# Side-chain swaps in a nanobody against ClpP

The target is the Clp protease ClpP from Lactobacillus.

Target sequence: MVTIPMNGEVIPSDYADVYDYLGYESINPKAVKQALNEANGSDVELEINSPGGYVDAGSEIYTALKEYPGKVTAKITGQACSAASWIALAADRVEMSPTAQMMIHSCLL

Starting nanobody (both chains numbered sequentially as shown): DVQLQASGGGSVQAGGSLRLSCVASQNILSFKFTGWYRQVPGSQRERVALIFDDLPLYAGSVEGRFTISRDNAKNSIYLQMNNLKPEDSAVYYCRASNNSDYWGQGTQVTVSS

This is the structural model for those sequences.
Amino acid sequence: MVTIPMNGEVIPSDYADVYDYLGYESINPKAVKQALNEANGSDVELEINSPGGYVDAGSEIYTALKEYPGKVTAKITGQACSAASWIALAADRVEMSPTAQMMIHSCLL
Amino acid sequence: DVQLQASGGGSVQAGGSLRLSCVASQNILSFKFTGWYRQVPGSQRERVALIFDDLPLYAGSVEGRFTISRDNAKNSIYLQMNNLKPEDSAVYYCRASNNSDYWGQGTQVTVSS
């Protein structure tokens, strides 16, 4: 089981250096694809806490997760809104922590 | 439907200056990122400068020579290019981003030695 943390805004990969410079957490397609390649078909768990962000970046991540050959579980540790809800829905299974349920109803649905 | 109209390109001699303008069809405060990119034929488009909120950031190759700014009342983004070099010759594109990306049509900058 490989854990992929997915915290912060969903962004295009070419903005990642800006977020890194400013000390902001982010989720971007290049980093997700690299983590999936490193997992090499093993089962993965996504730990998601994200308000969402860029639609095209979220769609790219969704596609990468759908094409991943291993089992994908999304664990919502905070919120999964907008583009992040698409990422969570790409998983084979979605799990929520008890406190995340209060935040997810307005975002995920 | 956002439209970005880029202008201000042209031909100058090395050491010269140009000012590029990009007019948006809507309030530029609605964009988290506004910036300028450039492309030489056969190469990938590269970021030259951008504003994140009010923070300007520059590529190393142009830092100290180029200044990005904006005028919110005119919905315009500017790139002041000083001490131009032949390697700055490219098509320059403005970009504005929120949850989606929008690009201008480009304006040609040609710097002769």

Every structure and binding outcome here comes from computational prediction, and none has been measured experimentally.

## 1. F52V and L55I

In the starting nanobody, our first template, CDR2 residue F52 rests against the target's L22 and Y24, while L55 grazes the same leucine. With both swaps, predicted affinity is essentially unchanged. V52 keeps the target's L22 but not Y24, and I55 finds no steady partner, so those lost contacts seem dispensable here. The template stays.

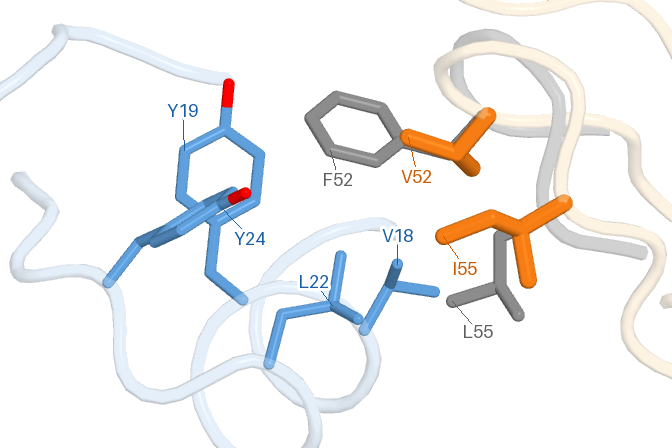
F52V and L55I beside the target's V18, Y19, L22 and Y24, with old side chains gray, new ones orange and target residues blue. Dashes in these pictures mark polar contacts in a single prediction; the text goes by what most predictions agree on, which may be fewer bonds.

## 2. S97L and N98V

In CDR3, S97 hydrogen-bonds to the target's Y15 and lies against both Y15 and Y54, while the backbone of N98 bonds to that same Y54. The pair is computed to be unfavorable and is dropped. No reliable pose emerges. Leucine may be too bulky between the tyrosines, and it lacks serine's hydroxyl, but the valine could also contribute.

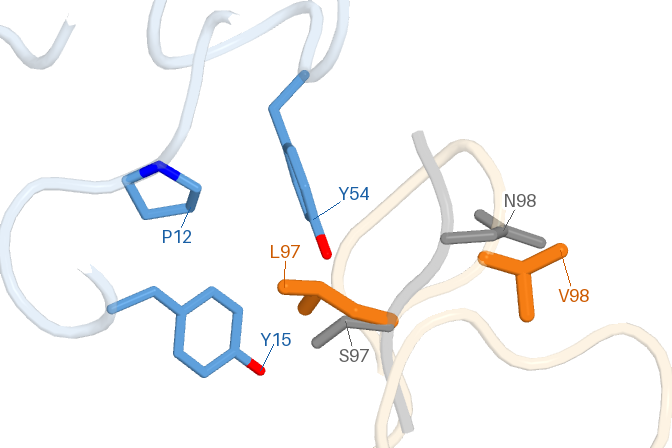
S97L and N98V overlaid on the template's pose, near the target's P12, Y15 and Y54.

## 3. L50F, L55Y, L57F and S100Q

In CDR2, L50 and L55 only brush the target's V18 and L22 respectively, while L57 sits on its V18 and Y21. CDR3's S100 skims the target's Y54. Predicted affinity holds level, so the template remains. Both new phenylalanines meet the target's V18 and Q100 reaches its V55, but the binder's K32 loses a hydrogen bond to target Y19. Gains and losses may cancel.

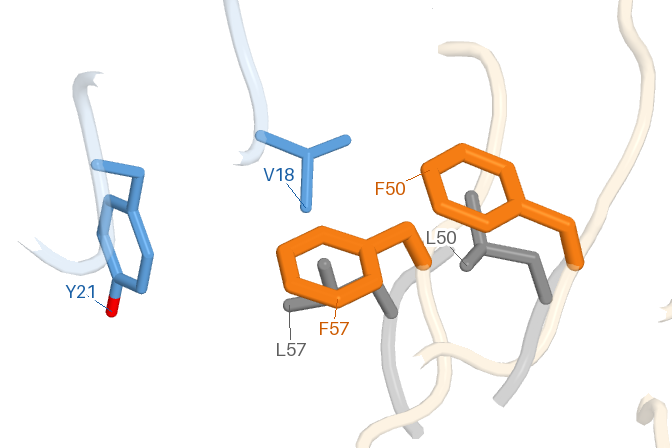
L57F and L50F with the target's V18 and Y21.

## 4. R95N and N99L

CDR3's R95 forms a salt bridge with the target's D14 and leans on its Y15, and N99 pairs backbone to backbone with target V55. The mutant is computed to be neutral and is not kept. The salt bridge and backbone pairing disappear, but N95 and the binder's D101 hydrogen-bond to target Y15, and L99 covers target G53, perhaps in compensation.

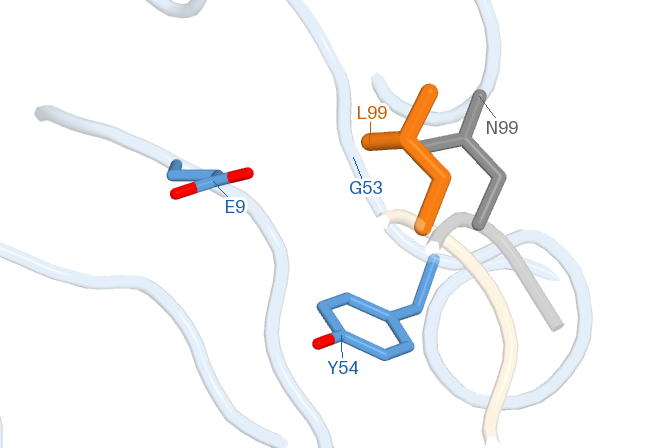
N99L near the target's E9, G53 and Y54.

## 5. L57I and S100N

L57 lies across the target's V18 and Y21, and S100 is at the edge of its Y54. Predicted affinity hardly moves, leaving the template in place. I57 retains only the target's V18, and N100 remains peripheral. Leucine's contact with the target tyrosine apparently adds little.

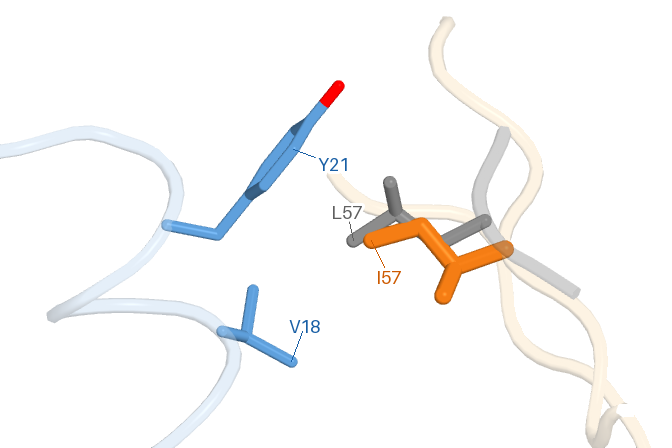
L57I against the target's V18 and Y21.

## 6. L57F and N99Y

L57 again starts on the target's V18 and Y21, and N99 contributes its backbone bond to target V55. Predicted affinity increases, and this mutant becomes the template.

Y99 preserves the backbone bond, covers the target's G53 and Y54, and hydrogen-bonds to its E9. Glycine has no side chain, so it leaves a surface that a ring can lie against. F57 keeps the leucine's partners, while the binder's L50 and F52 settle onto target V18. L57F was also in neutral mutant 3, which hints that Y99 helps, though neither swap is isolated.

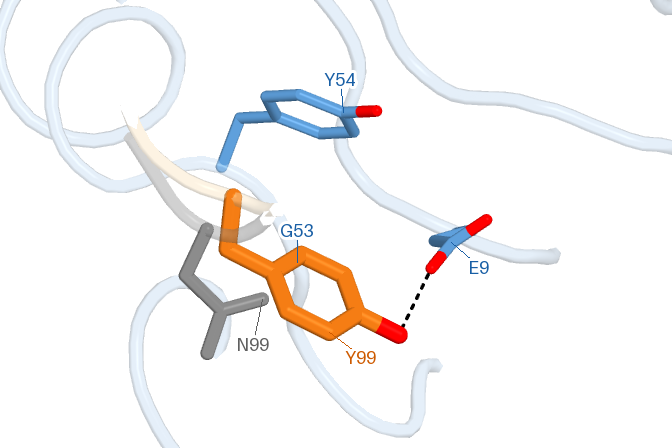
N99Y beside the target's E9, G53 and Y54.

## 7. L50Y and Y99I

L50 now touches the target's Y15 and V18, while Y99 spans its E9, G53 and Y54. These swaps are computed to be unfavorable, and the template stands. Y50 loses the target's Y15, and I99 keeps only the backbone bond to target V55. Thinner packing at either site could be responsible.

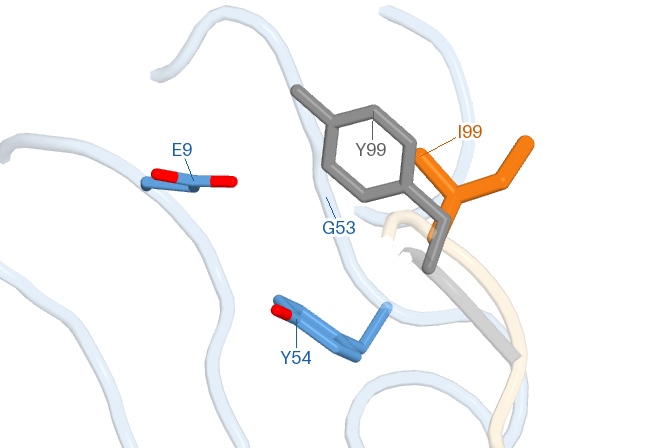
Y99I with the target's E9, G53 and Y54.

## 8. K32E and P56L

CDR1's K32 originally formed a salt bridge with the target's E9, but in this template it has no steady partner, and neither does CDR2's P56. Predicted affinity increases, so both swaps are carried forward.

E32 hydrogen-bonds to the target's Y54, despite sitting near the like charge of target E9. L56 makes no lasting contact, but the neighboring L55 now packs against target L22. The new hydrogen bond may outweigh the repulsion, or removing proline may let CDR2 sit better.

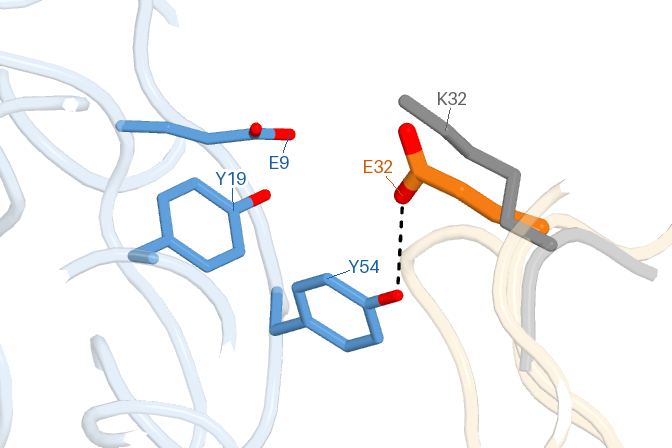
K32E among the target's E9, Y19 and Y54.

## 9. F52L, F57I, R95G and Y99W

F52 and F57 together cover the target's V18, Y21 and L22. R95 holds its D14 and Y15, and Y99 lies along its G53 and Y54. Predicted affinity decreases sharply, and the mutant is discarded. The complex has no dependable pose. Shrinking the CDR2 rings while deleting the arginine side chain probably removes too much support, though no single swap can be blamed.

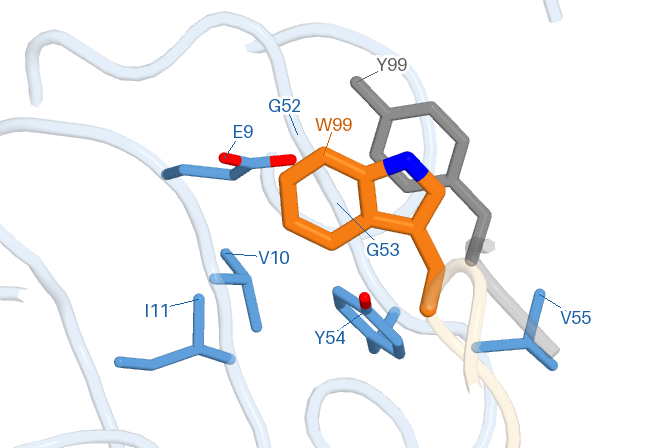
Y99W superimposed on the template's pose, with the target's E9, G53, Y54 and neighboring residues.

## 10. E32D, F57L, Y99W and D101E

E32 bonds to the target's Y54, F57 covers its V18 and Y21, and Y99 reaches its E9 and G53. CDR3's D101 sits near another acid, target D56. The set is computed to be unfavorable and is not adopted.

W99 spreads over the target's E9 and G52 through Y54, and E101 also meets that tyrosine. However, the shorter D32 loses its hydrogen bond and L57 scarcely reaches target V18. Extra contact from CDR3 apparently cannot make up for those losses.

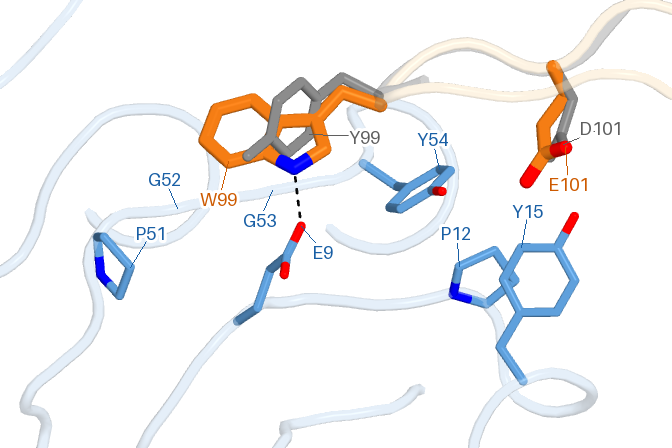
Y99W and D101E around the target's E9, Y15, G52, G53 and Y54.

## 11. T34L, F52H, N98K and S100Y

CDR1's T34 has no steady target contact, F52 rests on the target's V18 and L22, and N98 and S100 both graze its Y54. The combination is computed to be favorable and becomes the new template.

Y100 packs against the target's V55, H52 keeps only target V18, and L34 and K98 add no firm contact. A ring on the hydrophobic valine is a plausible source of the gain. Still, Q100 reached that valine in neutral mutant 3, and effects on the nanobody's own shape are possible.

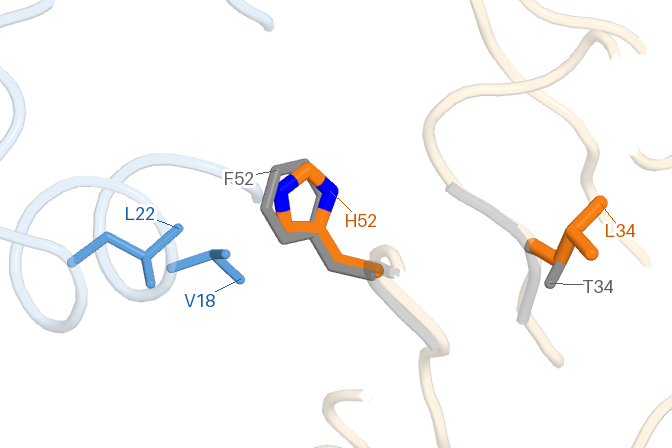
F52H and T34L, shown with the target's V18 and L22.

## 12. F33W and F57Y

CDR1's F33 nestles against the target's Y15, V18 and Y19, and F57 lies farther along that helix, on V18 and Y21. Predicted affinity decreases steeply, so the template is retained. W33 keeps the same partners, but Y57 comes away from the target, and the binder's H52 and L55 lose packing too. The larger tryptophan or the added hydroxyl may push CDR2 off the helix.

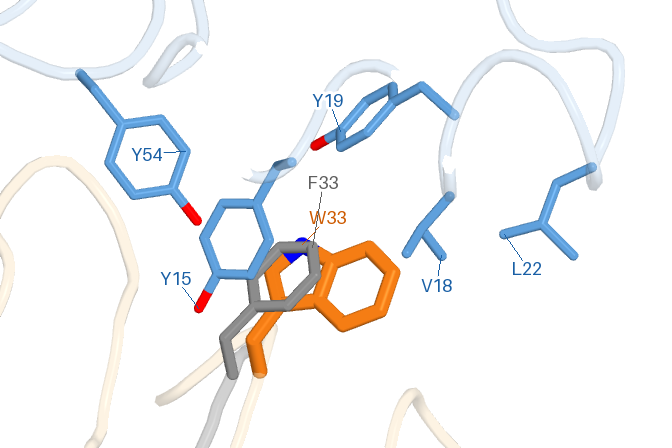
F33W among the target's Y15, V18, Y19, L22 and Y54.

## 13. H52E, S97R, Y99L and Y100D

H52 touches the target's V18, S97 sits between its Y15 and Y54, and Y99 and Y100 cover its G53 and V55. This mutant is computed to be strongly unfavorable and is set aside. Its placement on the target is uncertain. Acids are poor partners for valines, and arginine is far larger than serine, so several explanations are open.

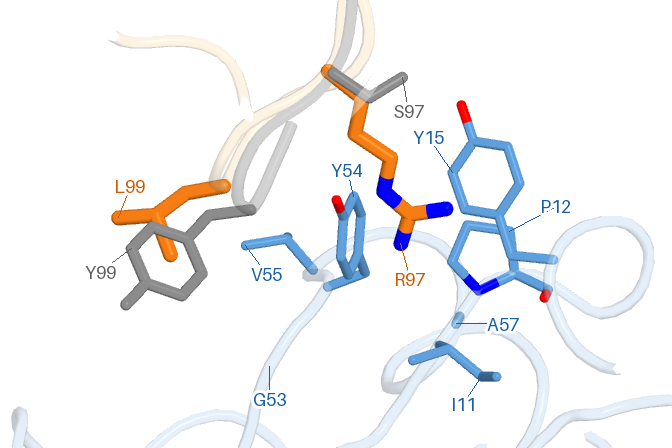
S97R and Y99L laid over the template's pose, near the target's Y15, G53, Y54 and V55.

## 14. F33Y and Y100F

F33 contacts the target's Y15, V18 and Y19, and Y100 contacts its V55. Moving a hydroxyl from one ring to the other decreases predicted affinity, and the template is kept. Y33 trades the target's Y19 for Y54, the binder's L55 slips off target L22, and F100 still meets target V55. The disruption points toward position 33, although Y100's hydroxyl might also matter.

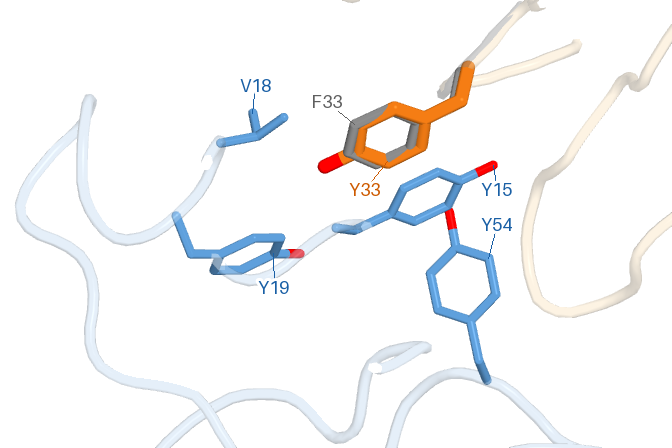
F33Y with the target's Y15, V18, Y19 and Y54.

## 15. E32L, F57L, S97A and Y100T

E32 hydrogen-bonds to the target's Y19 and Y54, and S97 to its Y15. F57 packs against the target's V18 and Y21, and Y100 against its V55. A large decrease in predicted affinity rules this mutant out. No convincing pose is found, probably because hydrogen-bonding groups and aromatic packing vanish together. As in mutants 2 and 13, replacing S97 coincides with an uncertain pose.

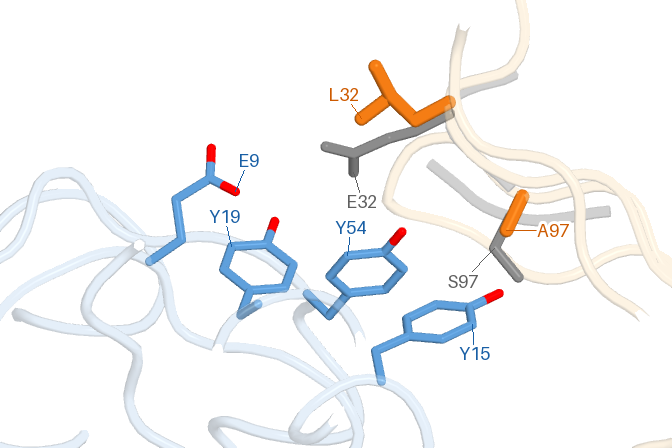
S97A and E32L placed on the template's pose, beside the target's E9, Y15, Y19 and Y54.

## 16. L55P and Y99H

L55 now packs against the target's Y21 and L22, while Y99 covers its G53 and bonds to the backbone of its V55. The pair is computed to be very unfavorable and goes no further. H99 preserves tyrosine's contacts, but P55, H52 and F57 all lose their hold on the target. Proline restricts the backbone, so a distorted CDR2 is the likelier cause.

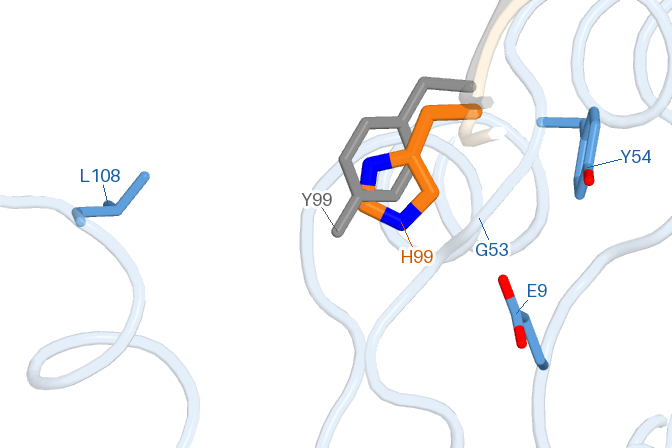
Y99H near the target's E9, G53, Y54 and L108.

## 17. L50V, L55F, F57M and Y100A

L50, L55 and F57 line the target helix from Y15 to L22, and Y100 rests on target V55. Predicted affinity decreases, and the template carries on. F55 adds the target's V18 and M57 adds its D17, but V50 only grazes the helix and A100 loses target V55. The shortened side chains may cost more than the new contacts provide.

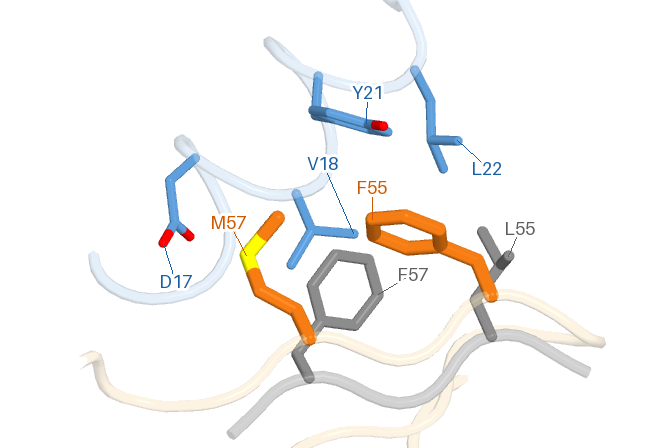
L55F and F57M along the target's D17, V18, Y21 and L22.

## 18. R95L and Y99R

R95 engages the target's D14 and Y15, and Y99 its G53 and V55. Predicted affinity decreases substantially, so neither swap is kept. L95 hardly reaches the target, and R99 abandons the tyrosine's contacts for a hydrogen bond to target S82. The binder's S97 also loses its packing. Mutant 4 tolerated losing the salt bridge, so the wider loss of contact with target Y15 and G53 seems a better explanation.

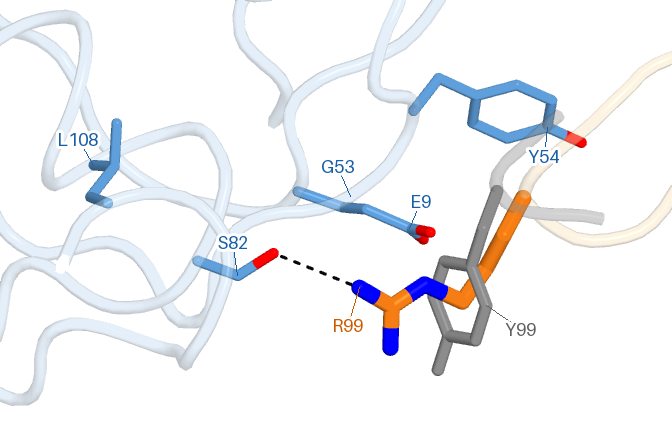
Y99R with the target's E9, G53, Y54, S82 and L108.

## 19. L50I and Y99L

L50 leans on the target's Y15, and Y99 covers its G53 while pairing with the backbone of its V55. The mutant is computed to be neutral, and the template is unchanged. I50 and L99 reproduce those contacts. Position 99 therefore seems not to require a ring, which also suggests that Y99L was not the main problem in mutant 13.

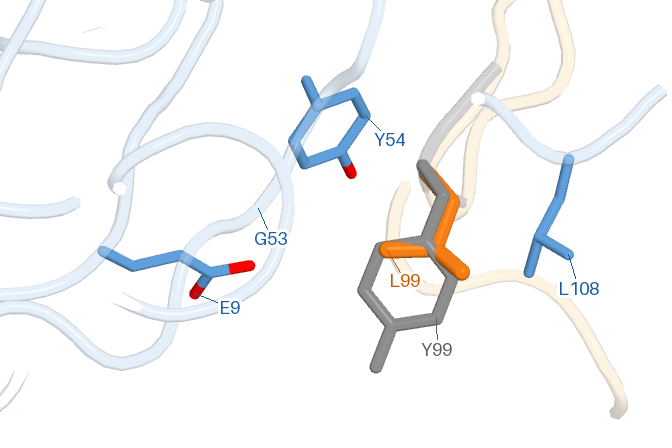
Y99L beside the target's E9, G53, Y54 and L108.

## The resulting design

Mutant 11 is the best overall, carrying K32E, T34L, F52H, P56L, L57F, N98K, N99Y and S100Y. Its predicted affinity is far above that of the starting nanobody, though the modelled interface is only moderately confident.

Final sequence: DVQLQASGGGSVQAGGSLRLSCVASQNILSFEFLGWYRQVPGSQRERVALIHDDLLFYAGSVEGRFTISRDNAKNSIYLQMNNLKPEDSAVYYCRASKYYDYWGQGTQVTVSS

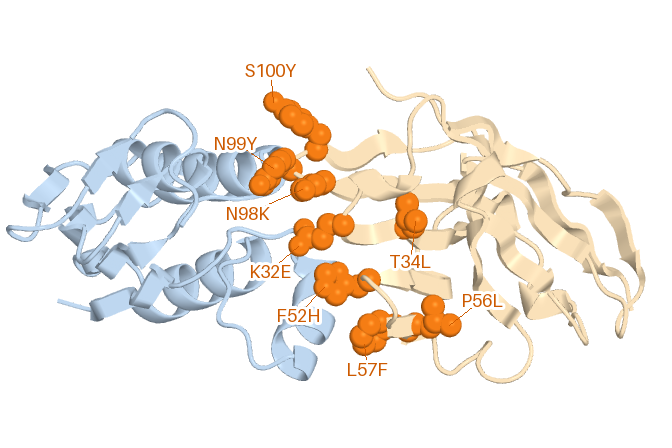
The final complex, with the target pale blue, the nanobody pale orange and side chains that differ from the start as orange spheres.

## What this target wants from a binder

The predictions favor hydrophobic coverage of the target helix at Y15, V18, Y19, Y21 and L22. On the binder, that means phenylalanine at 33 and 57, leucine or isoleucine at 50, and leucine at 55, with histidine sufficient at 52. The acidic start of the helix takes polar partners: the binder's Y37 and R95 hold target D14, and its R47 pairs with target D17.

Around the target's G53, Y54 and V55, the predictions favor a small serine at binder position 97, tyrosine or leucine at 99 with its backbone bond intact, and tyrosine at 100. Glutamate at binder position 32 can hydrogen-bond to the target's Y19 and Y54 despite the nearby acid.

They argue against larger rings at binder position 33, proline at 55, arginine at 99, replacing S97 or F57, and trimming several contacting side chains at once. Every swap was made alongside others, so these preferences for individual positions remain inferences.